# Side-chain replacements in a minibinder against an Immunity protein 40 domain

The site considered here mixes acidic side chains, aromatic rings and exposed backbone. A binder has to cover the nonpolar patches while offering partners to the charged and polar groups it takes away from water. The target is the Immunity protein 40 domain-containing protein from Mangrovimonas yunxiaonensis, possibly a single domain of it, and the binder is a 64-residue miniprotein. All structures and binding effects described here are computed predictions, not measurements.

Target sequence: MITELKLPKNILDKAVKSGQEFGWKRDDFVDVIDSALSENLAIIGGQVQFKLPDGTCELYWKSYDSNDRLPGENWTDYCLRTHHECYEKFKRIDSNDILIKEGIDSFDFLREKNTNGVDLNVFLIFIIYFKDS

Starting binder: MKEIVKLDKEEVYDYKKVGKELRKVLKDLAEEGIEVVFTDDPIEKYTPLEKKVFKIIRKRLYGV

The binder's first helix lies along target Y60 and D65, while its second strand pairs with the backbone of target T56 and runs beside target F107 and F109. Every replacement is in the binder. Each trial modifies the reference, the best design so far, and is compared with it.

## Trial 1: L26F/E35L

L26F/E35L is predicted to weaken binding greatly. In the reference, binder L26 in the first helix rests against target E58 and Y60, and binder E35 in the second strand hydrogen-bonds to the backbone of target D108 and F109. The variant cannot be placed reliably on the target, so its contacts are unknown and neither replacement can be singled out.

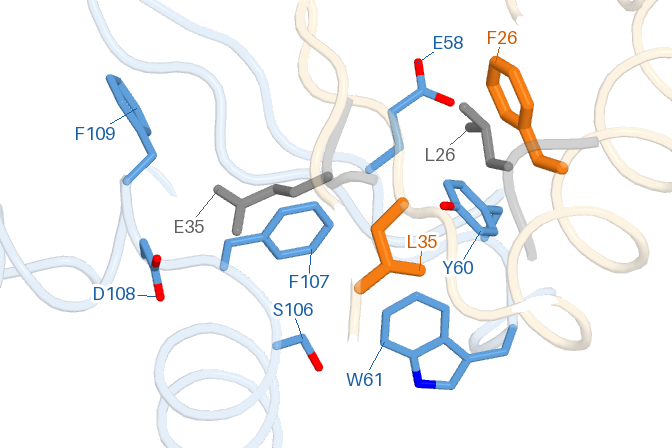
L26F/E35L near target E58, Y60, F107, D108 and F109, with old side chains in gray, new ones in orange and target residues in blue. Only one of the repeated predictions is pictured each time, with dashes for its possible hydrogen bonds; the description keeps to bonds found in a majority of the models.

## Trial 2: E35F

With E35F alone, predicted affinity decreases sharply. The ring touches target S106 and F107 but cannot make the glutamate's hydrogen bonds to the target backbone, and binder K2, I4 and E10 also lose contacts. Those bonds appear to be worth more than relief from the nearby negative charge of target D108.

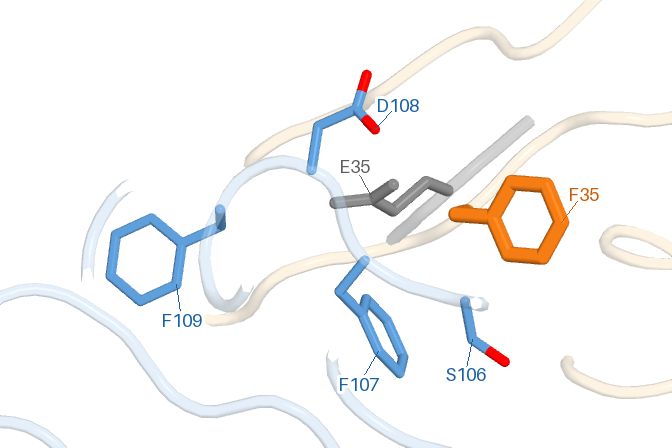
E35F beside target S106, F107, D108 and F109.

## Trial 3: L22F/E35P

The L22F/E35P variant ranks lower. Binder position 22, in the first helix, only grazes target E58 with either side chain. P35 keeps contact with target F107 but gives up the hydrogen bonds to the target backbone. That loss is a plausible cause, although the phenylalanine may contribute.

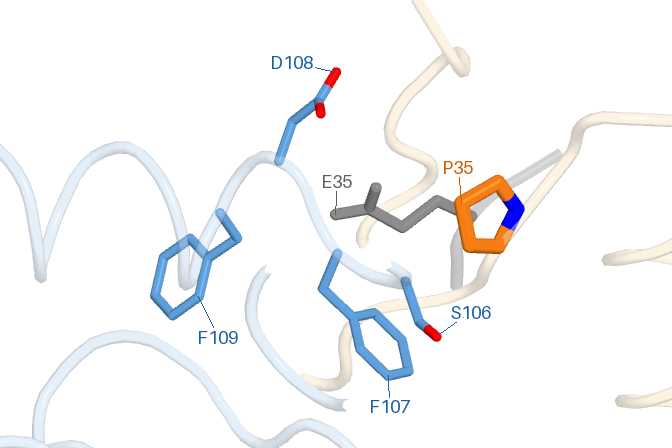
E35P with target S106, F107, D108 and F109.

## Trial 4: K9R/R23Q

Predicted affinity decreases with K9R/R23Q. At binder loop position 9, arginine preserves the salt bridge to target E21 but drops the hydrogen bond to target S18. In the first helix, binder R23 hydrogen-bonds to target Q47, lies against Y60 and pairs with D65. The shorter, neutral glutamine retains only the Y60 contact. Either loss could matter.

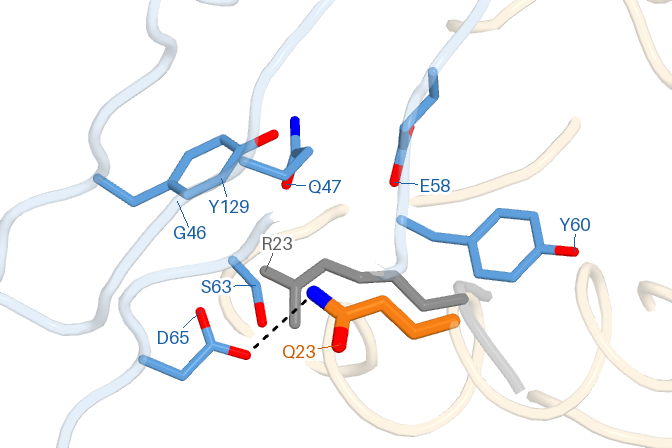
R23Q among target Q47, E58, Y60, S63 and D65.

## Trial 5: M1I

M1I leaves predicted affinity essentially unchanged. Neither side chain makes a lasting target contact from the binder's N-terminus. Some contacts shift elsewhere, including a new salt bridge from binder D40 to target K51, with no net benefit.

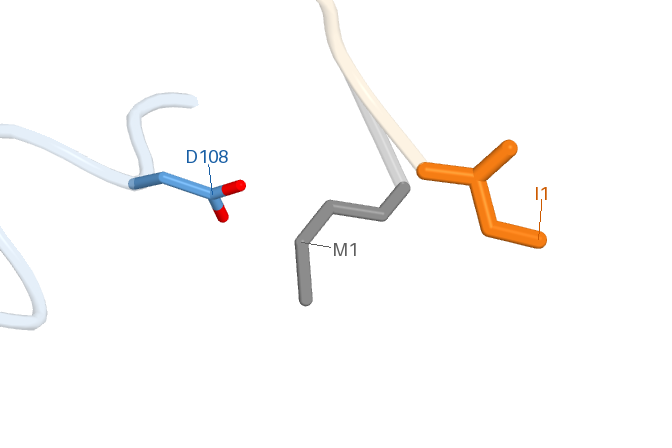
M1I shown with target D108.

## Trial 6: E10D

E10D ranks about level with the reference. Binder E10, in a loop, touches target G19 and Q20 and hydrogen-bonds to the Q20 backbone. Aspartate keeps that bond and adds one to the Q20 side chain while losing G19. Either acid seems adequate here.

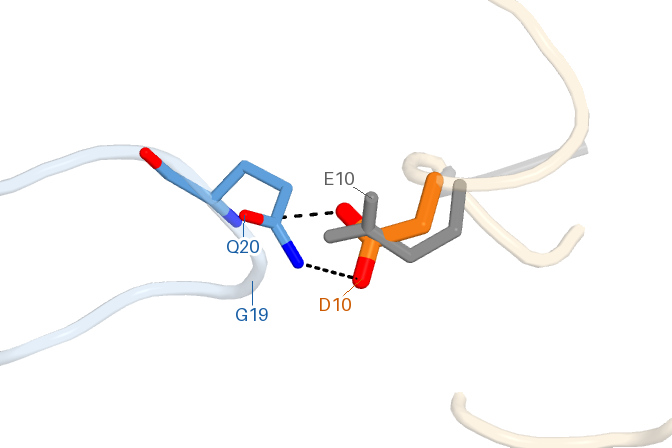
E10D next to target G19 and Q20.

## Trial 7: K20F

K20F is predicted to weaken binding. Binder K20, in the first helix, lies against target D65 and hydrogen-bonds to the backbone of target S66. Phenylalanine still touches D65 but offers neither a hydrogen-bond donor nor a positive charge, which probably makes it a poor match for this acidic patch.

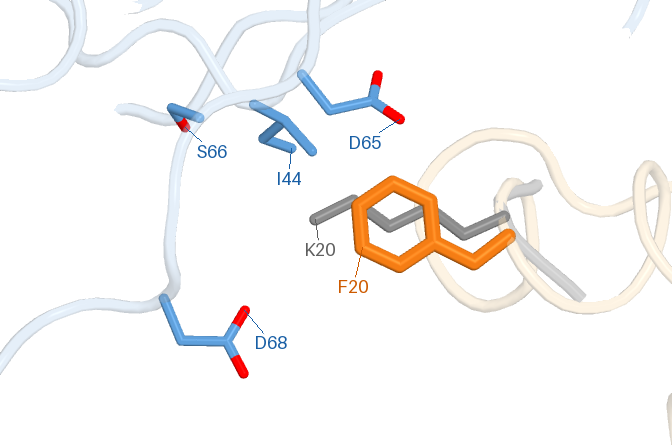
K20F near target I44, D65, S66 and D68.

## Trial 8: M1I/R23Q

Combining M1I/R23Q lowers predicted affinity. Binder I1 again stays clear of the target, and binder Q23 again keeps target Y60 while losing Q47 and the D65 salt bridge. Since M1I is neutral by itself, the comparison points to the loss of arginine as the cause.

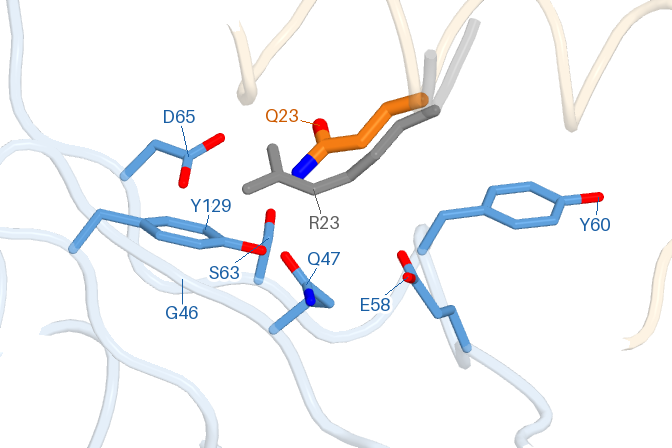
R23Q with target Q47, E58, Y60, S63 and D65.

## Trial 9: K6Y/Y15R

K6Y/Y15R is predicted to strengthen binding and becomes the reference. In the binder's first strand, K6 only brushes target F109, whereas tyrosine settles against that ring. In the first helix, binder Y15 rests on target Y129. Arginine trades this for a salt bridge with target E4, contact with target Q20 and a hydrogen bond to the Q20 backbone.

Both replacements make chemical sense, with a ring meeting a ring and a cation meeting an acid, but this trial cannot divide the credit.

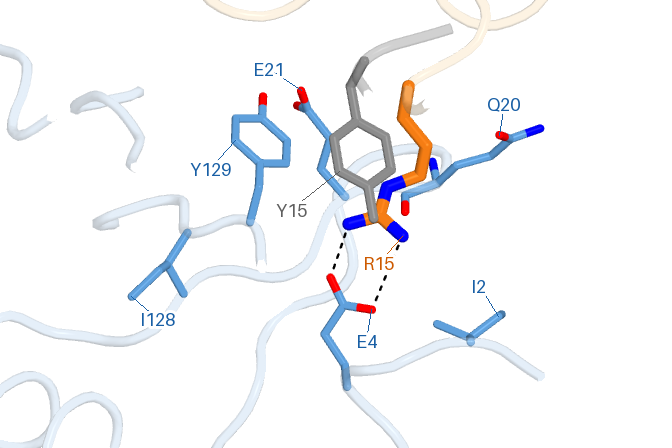
Y15R among target E4, Q20, E21 and Y129.

## Trial 10: Y6N

Y6N ranks lower than the new reference. The small, polar asparagine has no persistent target contact, so the packing against target F109 disappears, along with the salt bridge from binder D40 to target K51. This supports a contribution from binder Y6, without settling what binder R15 adds.

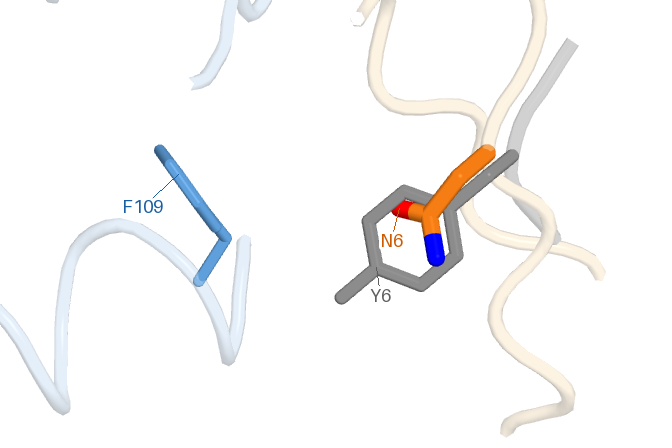
Y6N beside target F109.

## Trial 11: K20E

Predicted affinity decreases with K20E. Where the binder's lysine lies against target D65, glutamate puts a negative charge close to another. Repulsion is a likely reason, and together with K20F the result suggests that this position prefers a cation.

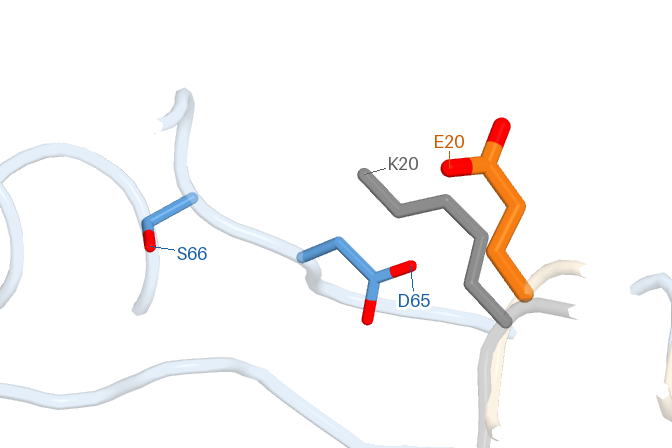
K20E near target D65 and S66.

## Trial 12: V37S

V37S is predicted to weaken binding substantially. Binder V37, in the second strand, fits against target G55 and F109. Serine makes only glancing contact with target T56, C57, F107 and F109. A small hydroxyl side chain probably leaves this nonpolar recess underfilled, and serine also favors strands less than valine does.

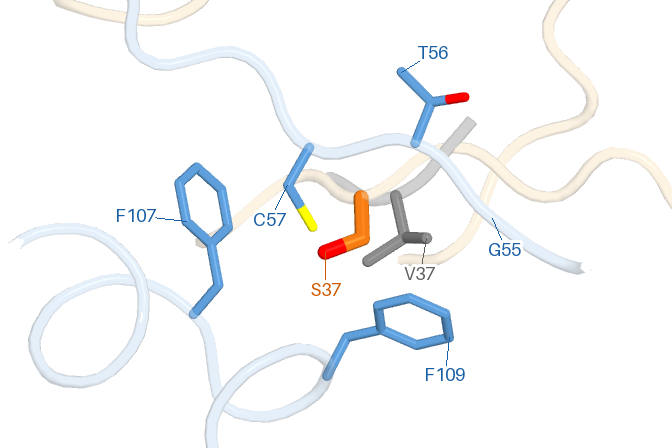
V37S among target G55, T56, C57, F107 and F109.

## Trial 13: R15N/V37Y

R15N/V37Y ranks far lower. Binder N15 loses the salt bridge to target E4 and scarcely reaches target Q20. Binder Y37 touches target C57, F107 and F109 and hydrogen-bonds to the backbone of D108 and F109, while binder E35 loses its own bond to the F109 backbone. The tyrosine may be competing with that glutamate, but its effect cannot be separated from the loss of arginine.

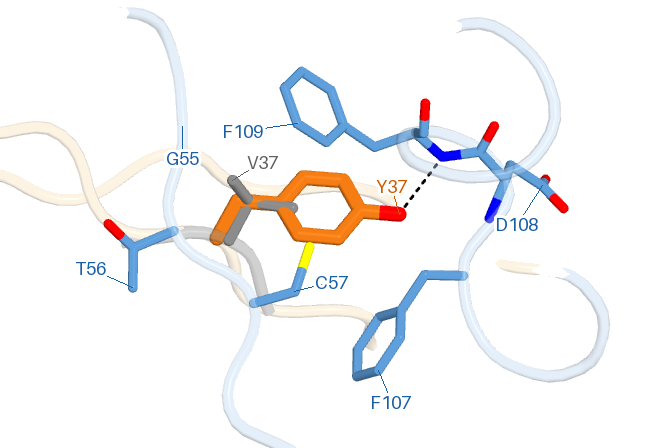
V37Y with target G55, C57, F107, D108 and F109.

## Trial 14: Y13H/R23W

With Y13H/R23W, predicted affinity decreases. Binder Y13, in the loop before the first helix, hydrogen-bonds to target E21, which histidine only skims. Binder W23 covers target Y60, S63 and D65 but forms neither the Q47 hydrogen bond nor the D65 salt bridge. Neighboring binder L26 and A30 also lose contacts. The result fits a need for arginine at position 23, though the histidine is not tested alone.

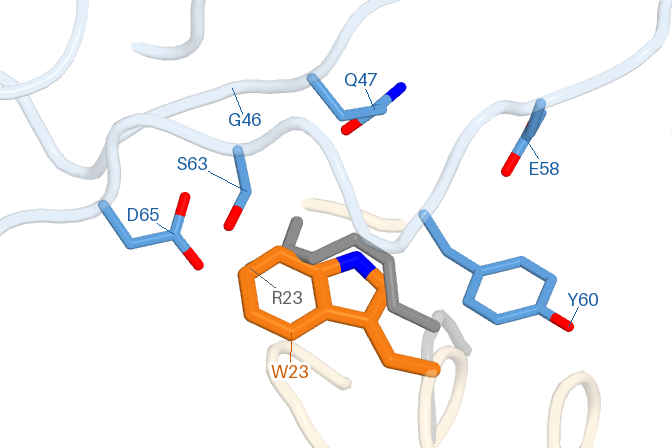
R23W among target Q47, E58, Y60, S63 and D65.

## Trial 15: R15Q/R23D

A large drop in predicted affinity follows R15Q/R23D. Binder Q15 touches target Q20, E21 and Y129 but has no salt bridge. Binder D23 still reaches target Y60, now with its negative charge near target E58 and D65. Removing both cations and adding an acid plausibly turns attraction into repulsion, although each replacement's share is unknown.

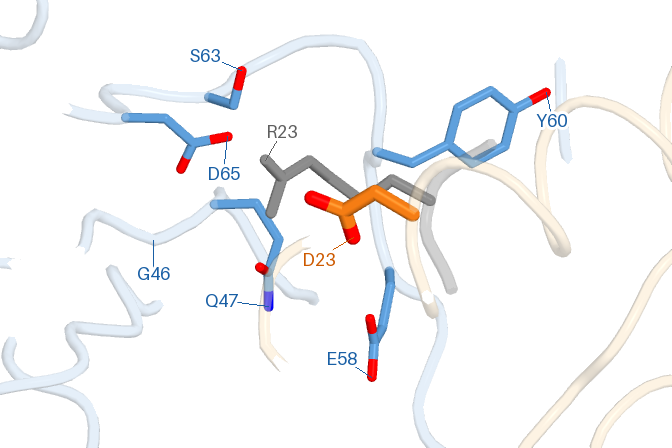
R23D near target Q47, E58, Y60 and D65.

## Trial 16: Y13P

Y13P increases predicted affinity and is carried forward in the reference. The binder's tyrosine touches and hydrogen-bonds to target E21, while proline makes no sustained target contact. Binder K9 moves from target E21 to a hydrogen bond with target T56, close to the like-charged target K51, and binder I4 regains target D108.

These contacts do not explain the gain. Proline may stiffen the loop in a useful shape, but that is conjecture.

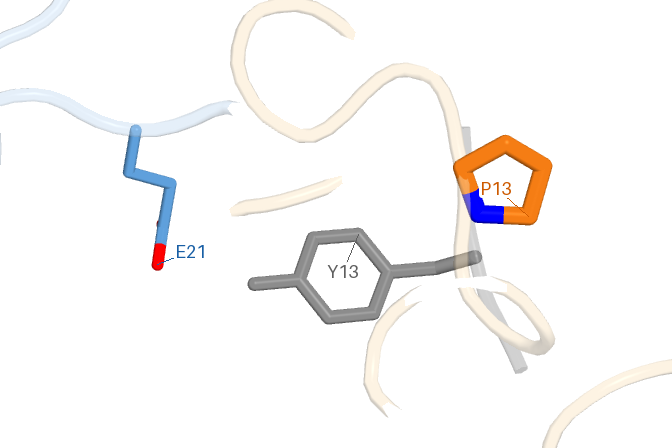
Y13P shown with target E21.

## Trial 17: I4V

I4V makes no appreciable difference to predicted affinity. Binder I4, in the first strand, leans against target D108, and the shorter valine hardly reaches it. This contact between a hydrocarbon side chain and an acidic residue appears to contribute little.

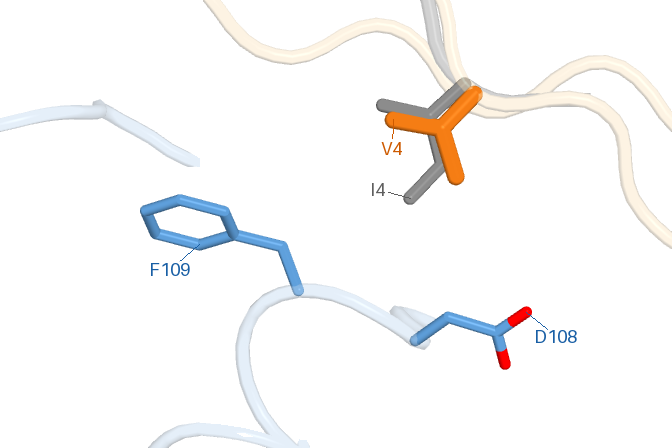
I4V next to target D108 and F109.

## Trial 18: L26F/F38Y

The L26F/F38Y design ranks lower. Binder F26 touches target E58 and Y60, just as leucine does. In the second strand, binder Y38 preserves the backbone pairing with target T56 but loses the phenylalanine's contact with E58. The salt bridge from binder K2 to target D108 also disappears. Both replacements enlarge side chains near target E58, so crowding is possible, but neither is isolated.

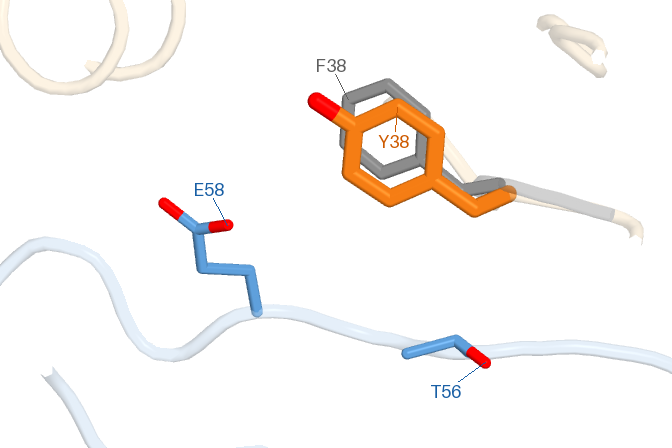
F38Y beside target T56 and E58.

## Trial 19: K20R

K20R ranks about the same as the reference. Here binder K20 touches target D65, hydrogen-bonds to the S66 backbone and forms a salt bridge with D68. Arginine keeps these and adds a salt bridge to target D65 and a hydrogen bond to the target I44 backbone, while binder K2 loses its pairing with target D108. Either cation seems to serve, and the lysine stays.

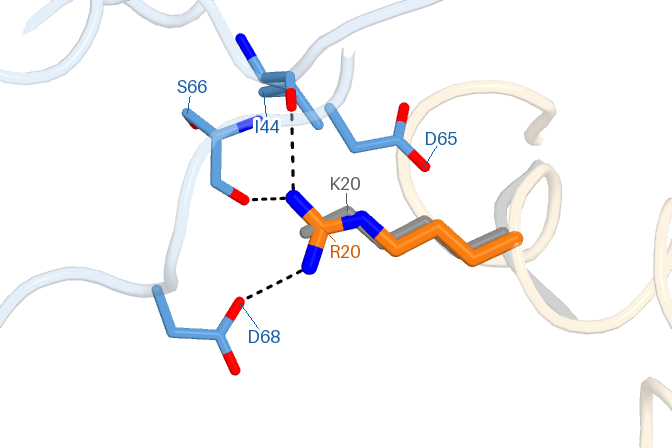
K20R among target I44, D65, S66 and D68.

## The final design

The best design is the one from trial 16, carrying K6Y/Y13P/Y15R. It ranks far higher than the starting binder, and its interface is predicted with confidence.

Final binder: MKEIVYLDKEEVPDRKKVGKELRKVLKDLAEEGIEVVFTDDPIEKYTPLEKKVFKIIRKRLYGV

In this model, binder R15 lies against target E21 and Y129 and forms salt bridges with target E21 and E58. These acidic partners differ from the one in trial 9, so the exact pairing is uncertain.

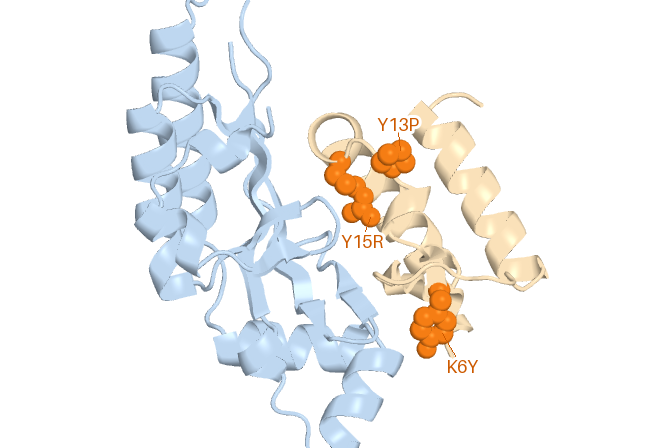
The whole final complex, with the target in pale blue, the binder in pale orange and the side chains that differ from the start as orange spheres.

## What the predictions favor at this site

Along the binder's first helix, the predictions favor long, positive side chains facing the target's acids. Position 23 does best with arginine, which engages target Q47, Y60 and D65 together. Position 20 takes lysine or arginine near target D65 and D68, and fares worse with an acid or a phenyl ring. Arginine at position 15 fits the same pattern, although it is only ever changed alongside another residue.

Around target F109, the favored binder side chains are tyrosine at position 6, valine at 37 and glutamate at 35. The first two supply nonpolar contact, while the glutamate hydrogen-bonds to the target backbone despite the nearby target D108. Small polar residues at 6 or 37 and nonpolar ones at 35 are best avoided. Binder F38 pairs with the backbone of target T56 and, with binder L26, covers target E58. Enlarging the two together is disfavored.

In the binder's loop, proline is favored at position 13 even without a direct contact, while positions 1, 4 and 10 tolerate the conservative replacements tried. Overall, the predictions favor cations at the acidic patches, a close nonpolar fit around target F109 and preserved hydrogen bonds to the target's exposed backbone.